A histidine on a helix of the target, the replicative DNA helicase from Bacillota, sits where both chains of this antibody Fv meet it. Nearby lie a glycine-bearing nonpolar patch and several acidic side chains. All structures and outcomes here come from computation, and none from experiment.

Target sequence: MQYTDAEAALIGGLISTYFFQPAVSASLKDAYSRVLEHLHQNALTSSDLQQIRKAVNFLMPMCQANRQTQRELMGVNARTTALLNGSR

Starting design: VH: EVQLVQSGAEVKKPGSSVKVSCKASGGSFRLYGISWVRQAPGQGLEWMGVILIRFGATNYAQKFQGRVTITADESTSTAYMELSSLRSEDTAVYYCARQEWHGSLLYTDYWGQGTLVTVSS VL: NFMLTQPHSVSESPGKTVTISCTRSSGSIGRFYVQWYQQRPGSAPTTVIYENNKRLSGVPDRFSGSIDSSSNSASLTISGLKTEDEADYYCQSSDTPYTDWVFGGGTKLTVL

A model of the two together, with the target as the first chain:
Amino acid sequence: MQYTDAEAALIGGLISTYFFQPAVSASLKDAYSRVLEHLHQNALTSSDLQQIRKAVNFLMPMCQANRQTQRELMGVNARTTALLNGSR
Amino acid sequence: EVQLVQSGAEVKKPGSSVKVSCKASGGSFRLYGISWVRQAPGQGLEWMGVILIRFGATNYAQKFQGRVTITADESTSTAYMELSSLRSEDTAVYYCARQEWHGSLLYTDYWGQGTLVTVSS
Amino acid sequence: NFMLTQPHSVSESPGKTVTISCTRSSGSIGRFYVQWYQQRPGSAPTTVIYENNKRLSGVPDRFSGSIDSSSNSASLTISGLKTEDEADYYCQSSDTPYTDWVFGGGTKLTVL
Repeated sequence: MQYTDAEAALIGGLISTYFFQPAVSASLKDAYSRVLEHLHQNALTSSDLQQIRKAVNFLMPMCQANRQTQRELMGVNARTTALLNGSR
Repeated sequence: EVQLVQSGAEVKKPGSSVKVSCKASGGSFRLYGISWVRQAPGQGLEWMGVILIRFGATNYAQKFQGRVTITADESTSTAYMELSSLRSEDTAVYYCARQEWHGSLLYTDYWGQGTLVTVSS
Repeated sequence: NFMLTQPHSVSESPGKTVTISCTRSSGSIGRFYVQWYQQRPGSAPTTVIYENNKRLSGVPDRFSGSIDSSSNSASLTISGLKTEDEADYYCQSSDTPYTDWVFGGGTKLTVL
């Protein structure tokens, strides 16, 4: 089980929105760039999944005026839970 | 075929603003990003910023922070770049560029034809 | 911040191979992807290479991209040169996936 292409794109957008702004430290930008690399390579760790969940949960309230984006973020959260709970 | 069609050339006075449009055809507009890149006469390419349409989220190059506003209208599949407090050094061709997703990352797949903005007294 | 340095111009004969370099001033070239764009005179840029070495759909396979960690550089290689390849070529990279884009200064390719 893995994120769909649409979910991966949404996650990429979330991380870039919060962590690639000028005020964010270089080390934090690097850490989140690594999450995106792992996602791109289909090599996510449990730590990566927790970081993705935090980003989604922070943005969810901000998307109330856009029902489609809110539904998509709910879908990402459900998949993140499934991936964390996986066969291992 | 995907096309990005930009608004026509503009002549502006210093201190004024310009708003360039970029209408996308084909594909699901909300799923893309739109970057804006400019090129002064005889010069190279310079990135101005990007909008991630599904978020309404923008990021601007530091050089343009405070002067540039990038927006999008999903109902017309059109992105806009507004640059304020124009100076003569803002004379350039302004391009929009579509950002397509490959997994969690973006790459540029199509470019608009360019819009010449001339700033002169 | 970083810079990407390209030669101002390169030239080569039809049928031959040319390589255009793009050297990164700080940070590793292998950390963030390099893109290459072609711009013919009077025209908008078009994308040739993304993610270091992937060709955009419709780009001939005589165009290829690579990176070299030892010289901290990227290269665009064009084999079997045709006169239609005469253009300016720009490399681009970043310190993030979406933002802080830096273009190289551009290289004018002449096919003699």

Binder residues carry H: for the heavy chain or L: for the light chain, while target residues, such as that histidine, His40, have no prefix. Numbering is sequential along each chain and follows no antibody scheme. Each mutant is made from, and compared with, the best design so far.

Q: Is predicted binding better after H:Phe55→Val, H:Ser104→Asp and L:Asp100→Gly, or not?

A: Not. It's far worse. In the starting design, H:Phe55 of CDR-H2 rests on Leu10, Gly13 and Leu14, while H:Ser104 of CDR-H3 touches Ala8 and Leu39 and hydrogen-bonds to the Leu36 backbone. L:Asp100 has no steady contact. The mutant cannot be placed reliably on the target. Losing the ring or putting a charge among nonpolar groups could each be responsible.

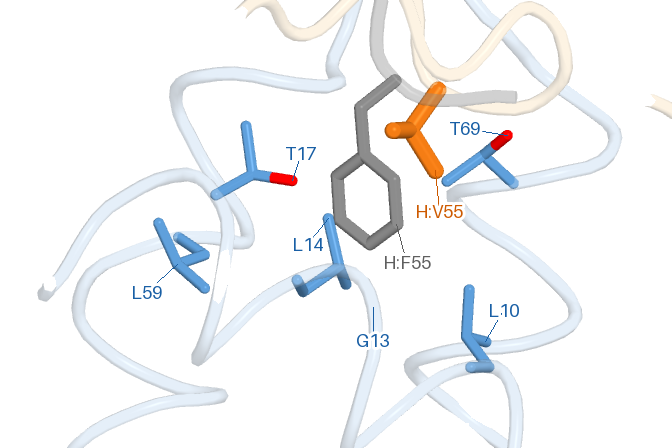
H:Phe55→Val, with the old side chain gray, the new one orange and target residues, including Leu10, Gly13 and Leu14, blue. The close-ups each come from a single predicted structure, whose polar contacts are dashed; only those that persist from model to model count as bonds in the text.

Q: Up, down or flat: how do H:Phe55→Tyr, L:Tyr33→Val and L:Asp100→Thr affect predicted binding?

A: Down, a long way. Tyrosine brings a hydroxyl to the leucine patch, and valine removes the CDR-L1 ring that lies against His40. No dependable pose emerges, and the blame cannot be divided among the edits.

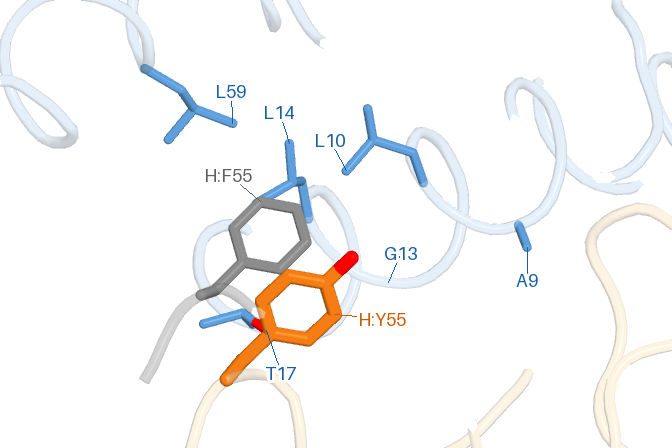
H:Phe55→Tyr beside Leu10, Gly13 and Leu14.

Q: Do H:Asn59→Asp, H:Leu105→Val and L:Arg31→Tyr weaken modelled binding?

A: Yes, greatly. Beforehand, H:Asn59 hydrogen-bonds to the Phe20 backbone, H:Leu105 leans on His40, and L:Arg31 forms salt bridges with Asp30 and Glu37. The mutant's position is uncertain. Tyrosine cannot make those salt bridges, though the other edits may matter as much.

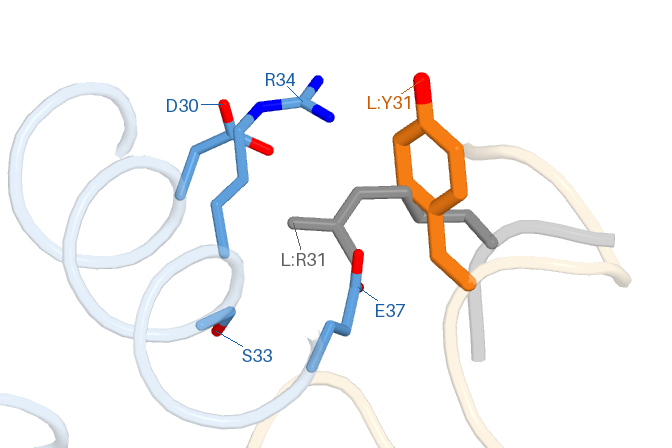
L:Arg31→Tyr laid onto the earlier design's pose, near Asp30, Arg34 and Glu37.

Q: Would ordering H:Trp101→Tyr give me a better predicted binder than I have now?

A: No, a roughly equivalent one. The tryptophan in CDR-H3 covers Ala9, Gly12 and Gly13, whereas tyrosine reaches only Ala9. A smaller aromatic ring seems sufficient, which suggests that these glycine contacts add little. The starting design remains the best so far.

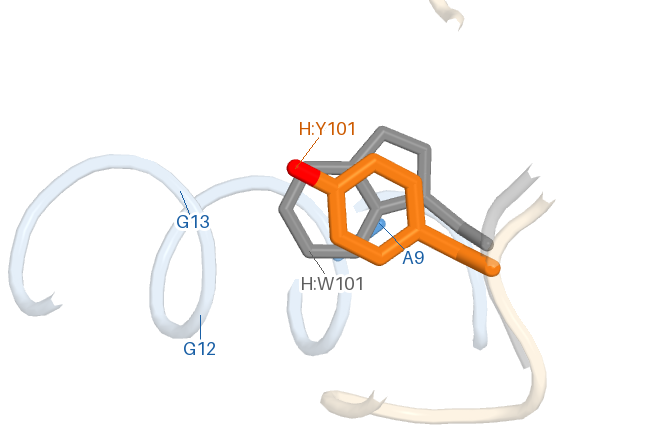
H:Trp101→Tyr next to Ala9, Gly12 and Gly13.

Q: Is computed binding better after H:Phe55→Ile, or not?

A: Not. It's much worse. Isoleucine is nonpolar too, yet this edit alone leaves the binder without a trustworthy pose. Gly13 has no side chain, so a flat ring can probably lie close to the helix between Leu10 and Leu14 in a way that a short, branched group cannot.

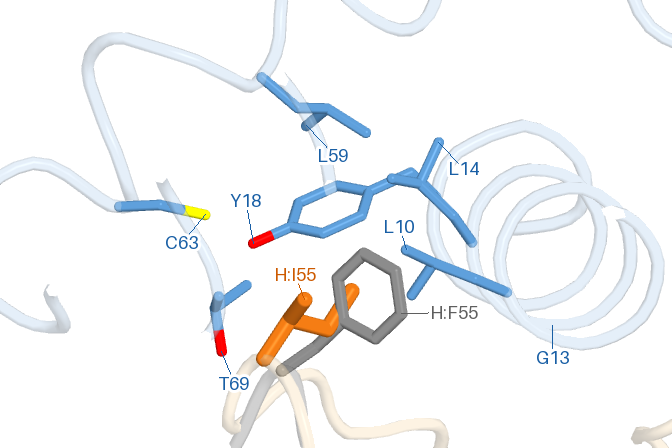
H:Phe55→Ile with Leu10, Gly13, Leu14 and their neighbours.

Q: Up, down or flat: where does H:Arg30→Ala send predicted binding?

A: Down. This CDR-H1 arginine touches Gln68, hydrogen-bonds to Thr69 and pairs with the charge of Glu72. Alanine can supply neither polar interaction, which may be why the mutant finds no well-defined placement.

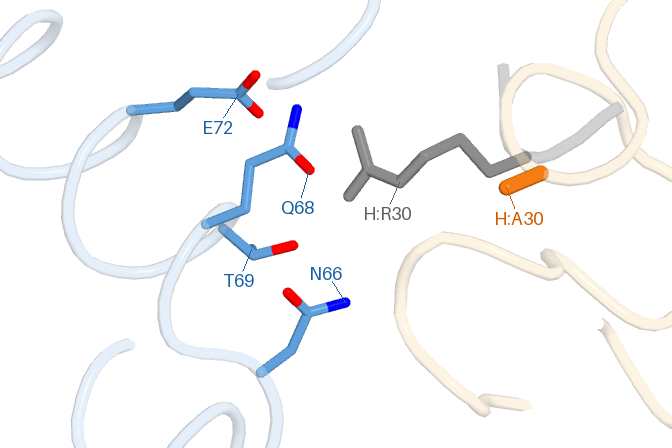
H:Arg30→Ala near Gln68, Thr69 and Glu72.

Q: Does H:Ala57→Ser weaken predicted binding?

A: No, it strengthens it. Alanine in CDR-H2 simply rests against Thr17. Serine keeps that contact and adds a hydrogen bond to the threonine, so the gain likely comes from giving a polar neighbour a partner with little extra bulk. The edit is carried forward.

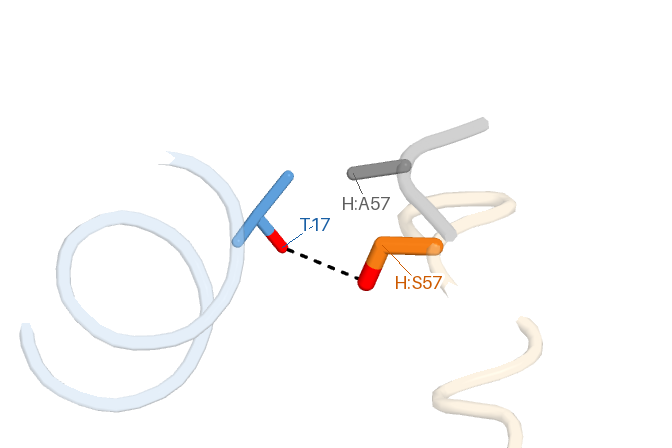
H:Ala57→Ser beside Thr17.

Q: Would ordering H:Asn59→Leu, H:Glu100→Lys and H:Ser104→Ala give me a better binder than I have now?

A: Yes, a better one is predicted. H:Asn59 by now only grazes Phe20, Gln21 and Pro22, whereas leucine settles against Ser16, Phe20 and Gln21. H:Ala104 gives up the hydrogen bond to Leu36 but keeps Ala8 and Leu39 and adds His40. L:Pro97 also gains contact with Leu36, while neither H:Glu100 nor H:Lys100 steadily touches the target. Improved nonpolar packing is a plausible cause, but no single edit can claim the credit. All three are kept.

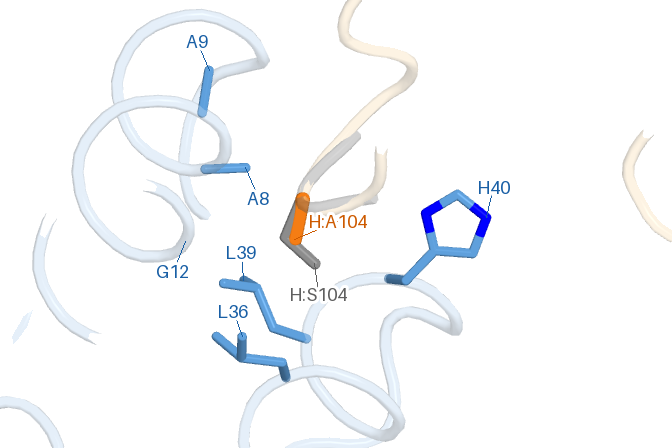
H:Ser104→Ala among Ala8, Leu36, Leu39 and His40.

Q: Is modelled binding better after H:His102→Trp, or not?

A: Not. It's far worse. H:His102 in CDR-H3 lies against His40 and holds it through a backbone hydrogen bond. With tryptophan, no reliable complex is obtained. The larger ring may crowd this spot and push the loop out of position.

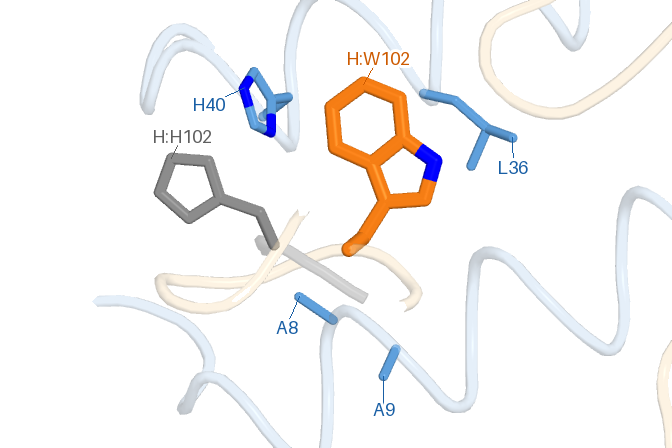
H:His102→Trp laid onto the earlier design's pose, near Ala8, Ala9, Leu36 and His40.

Q: Up, down or flat: how does L:Arg31→Lys affect expected binding?

A: Down. Arginine in CDR-L1 bridges Asp30 and Glu37 and lies along Glu37 and Arg34, despite the latter's like charge. Lysine retains only the Asp30 salt bridge, and H:Leu59 loses touch with Ser16. Positive charge alone appears insufficient, perhaps because spanning both acids takes arginine's longer reach and broader tip.

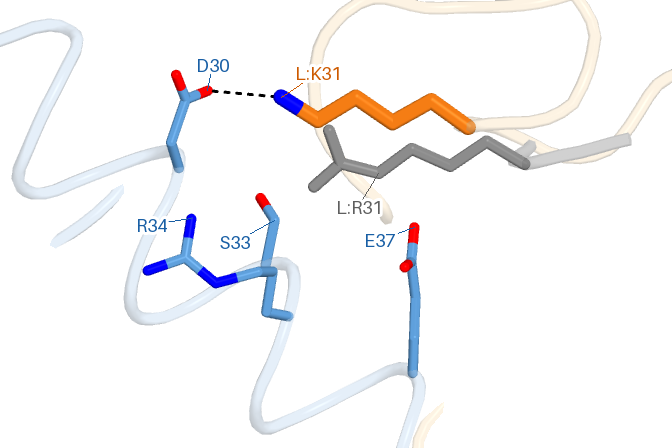
L:Arg31→Lys with Asp30, Ser33, Arg34 and Glu37.

Q: Do H:Trp101→Met, H:Ala104→Ser and L:Glu51→Ile weaken computed binding?

A: Yes, severely. The edits remove the ring on Ala9 and the CDR-L2 carboxylate that hydrogen-bonds to His40, and the resulting pose is too uncertain to read. Earlier designs tolerate H:Ser104, so the other two edits are the likelier causes, though neither is tested alone.

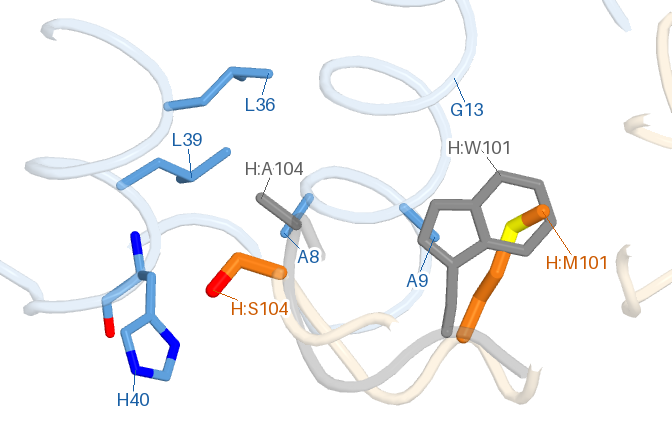
H:Ala104→Ser and H:Trp101→Met near Ala8, Ala9, Leu39 and His40.

Q: Would ordering H:Phe55→Trp, H:Trp101→Phe and L:Glu51→Leu get me a better predicted binder?

A: No, a far worse one. H:Trp55 keeps Leu10 and Gly13 but misses Leu14, while H:Phe101 still meets Ala9. His40 loses its hydrogen bonds with both L:Glu51 and H:His102, although L:Thr96 gains contact with Phe20. A looser hold on His40 and a poorer fit on the leucine patch may both contribute.

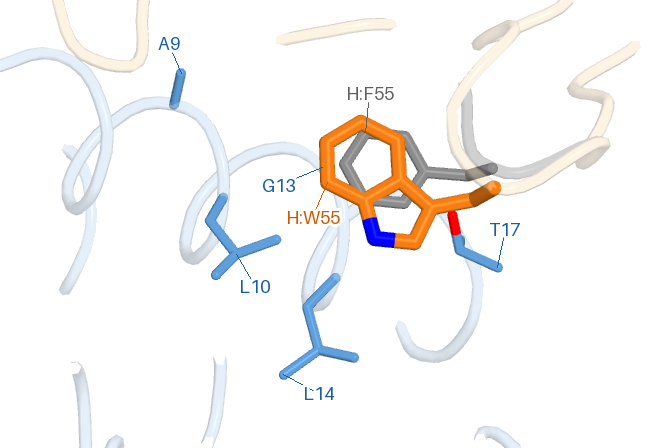
H:Phe55→Trp beside Leu10, Gly13 and Leu14.

Q: Is predicted binding better after L:Asp100→Arg, or not?

A: Better, yes. Neither side chain at this CDR-L3 position steadily touches the target, so direct contacts do not explain the result. Elsewhere, H:Ala104 gains a backbone hydrogen bond to His40, L:Thr96 meets Phe20 and L:Tyr98 meets Gly13, while H:Leu59 leaves Ser16 and L:Pro97 leaves Leu36. The charge reversal may alter how the loops sit. This mutant becomes the best design so far.

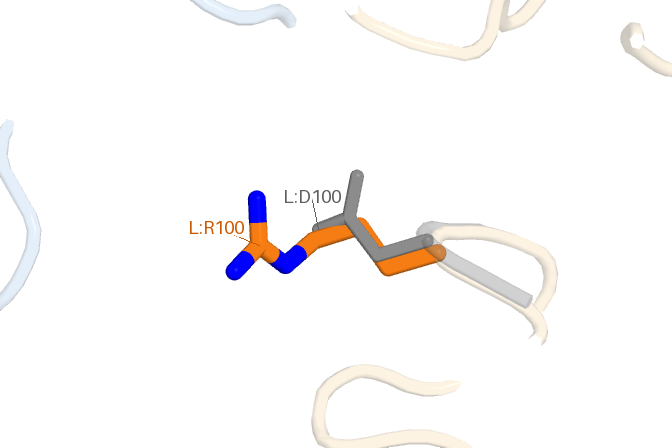
L:Asp100→Arg, with no target residue close enough to be drawn.

Q: Up, down or flat: what does L:Pro97→Arg do to modelled binding?

A: Down. Proline in CDR-L3 nestles against Phe20 and Ser33, whereas arginine touches Lys29 instead. H:Ala104 loses its hold on His40, and L:Tyr98 leaves Gly12. H:Trp101 gains Gly12 and Gly13, and L:Tyr33 hydrogen-bonds to His40, but these apparently do not compensate. Proline's compact, rigid ring may help shape the loop.

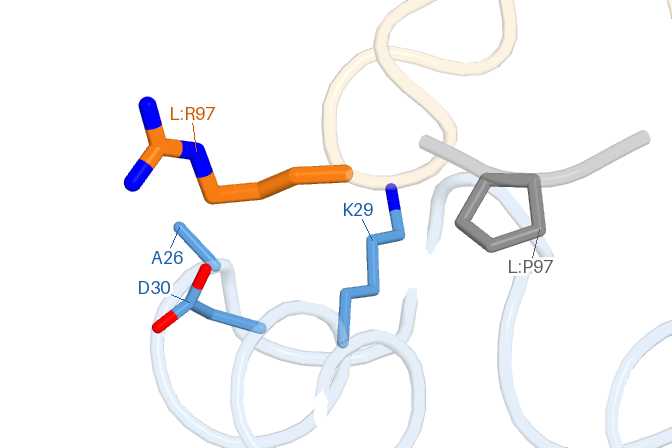
L:Pro97→Arg near Ala26, Lys29 and Asp30, with the old binder laid onto the new pose.

Q: Do L:Phe32→Tyr, L:Thr96→Ile and L:Pro97→Arg weaken predicted binding?

A: Yes, by a wide margin. L:Phe32 only brushes Ser33 and Glu37, and tyrosine makes no lasting contact. L:Ile96 trades Phe20 for Ser33, Leu36 and Glu37. L:Arg97 also leaves Phe20, lying against Lys29 and Ser33 and pairing with Asp30, which loses its salt bridge to L:Arg31. Again H:Trp101 gains the glycines and H:Ala104 lets go of His40. The new salt bridge may merely displace an existing one, though the edits' shares are unknown.

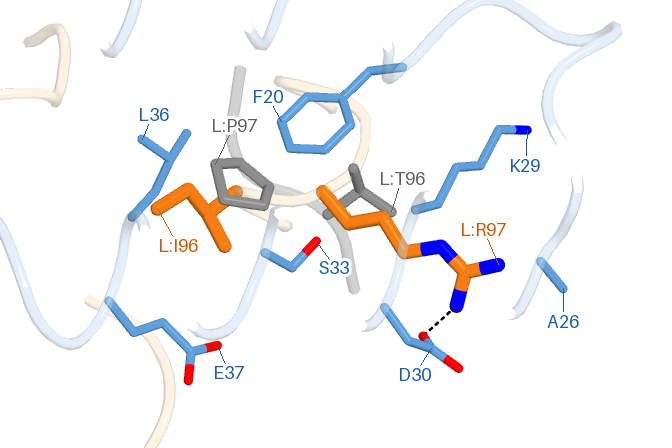
L:Pro97→Arg and L:Thr96→Ile among Phe20, Lys29, Asp30, Ser33, Leu36 and Glu37.

Q: Would ordering H:Arg54→Glu give me a better binder than I have now?

A: No, a much worse one is expected. The CDR-H2 arginine forms a salt bridge with Glu72, and glutamate puts a negative charge beside that same acid. Repulsion is the likely cause. H:Ala104 also parts from His40 and L:Tyr98 from Gly12, while H:Trp101 picks up Gly12 and Gly13.

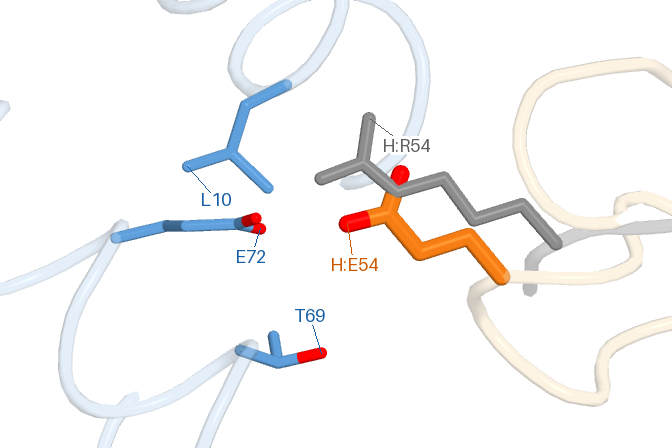
H:Arg54→Glu with Leu10, Thr69 and Glu72.

Q: Is computed binding better after H:Trp101→Ile, or not?

A: Not. It's far worse. Isoleucine still touches Ala9, and the losses appear elsewhere: H:His102 no longer rests on His40, H:Ala104 loses its backbone hydrogen bond there, and L:Arg31 comes away from Arg34, although L:Pro97 regains Leu36. Since tyrosine is tolerated in the starting design, a ring here may support the shape of CDR-H3. The phenylalanine and methionine mutants carry other edits and cannot settle this.

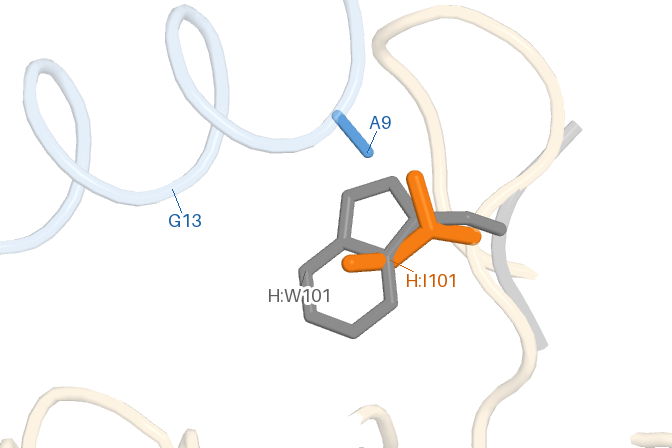
H:Trp101→Ile next to Ala9 and Gly13.

The best design overall combines H:Ala57→Ser, H:Asn59→Leu, H:Glu100→Lys, H:Ser104→Ala and L:Asp100→Arg. Its interface is modelled with confidence, and its predicted binding is far better than that of the starting design.

Final design: VH: EVQLVQSGAEVKKPGSSVKVSCKASGGSFRLYGISWVRQAPGQGLEWMGVILIRFGSTLYAQKFQGRVTITADESTSTAYMELSSLRSEDTAVYYCARQKWHGALLYTDYWGQGTLVTVSS VL: NFMLTQPHSVSESPGKTVTISCTRSSGSIGRFYVQWYQQRPGSAPTTVIYENNKRLSGVPDRFSGSIDSSSNSASLTISGLKTEDEADYYCQSSDTPYTRWVFGGGTKLTVL

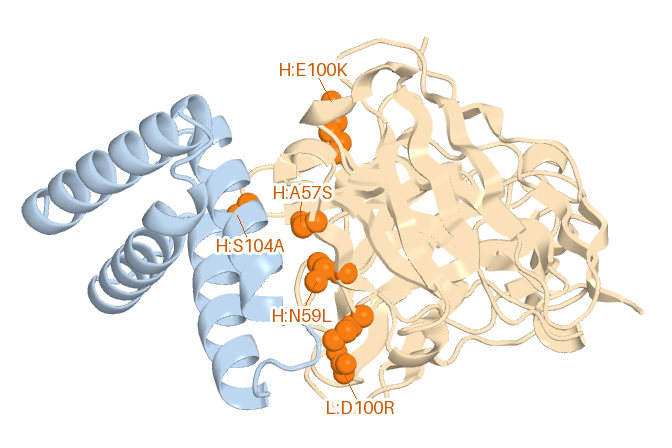
The whole final complex, with the target pale blue, the binder pale orange and side chains that differ from the start as orange spheres.

The predictions favor a binder that surrounds His40, with H:His102, a small H:Ala104, H:Leu105 and L:Tyr33 against it and L:Glu51 supplying a hydrogen bond. Along the helix from Ala9 to Ser16, they favor aromatic rings: phenylalanine at H:55 and tryptophan or tyrosine at H:101, with L:Tyr98 alongside. Thr17 suits a small hydroxyl at H:57, and Phe20 is covered by H:Leu59, L:Thr96 and L:Pro97.

The target's acids are best met by arginine, at H:54 for Glu72 and at L:31 for Asp30 and Glu37. Arginine is also preferred to alanine at H:30 and to aspartate at L:100, although neither position makes steady contact in the final complex. The predictions argue against isoleucine in place of the H:55 or H:101 ring, tryptophan's bulk at H:102, lysine at L:31, arginine at L:97 and a negative charge facing Glu72.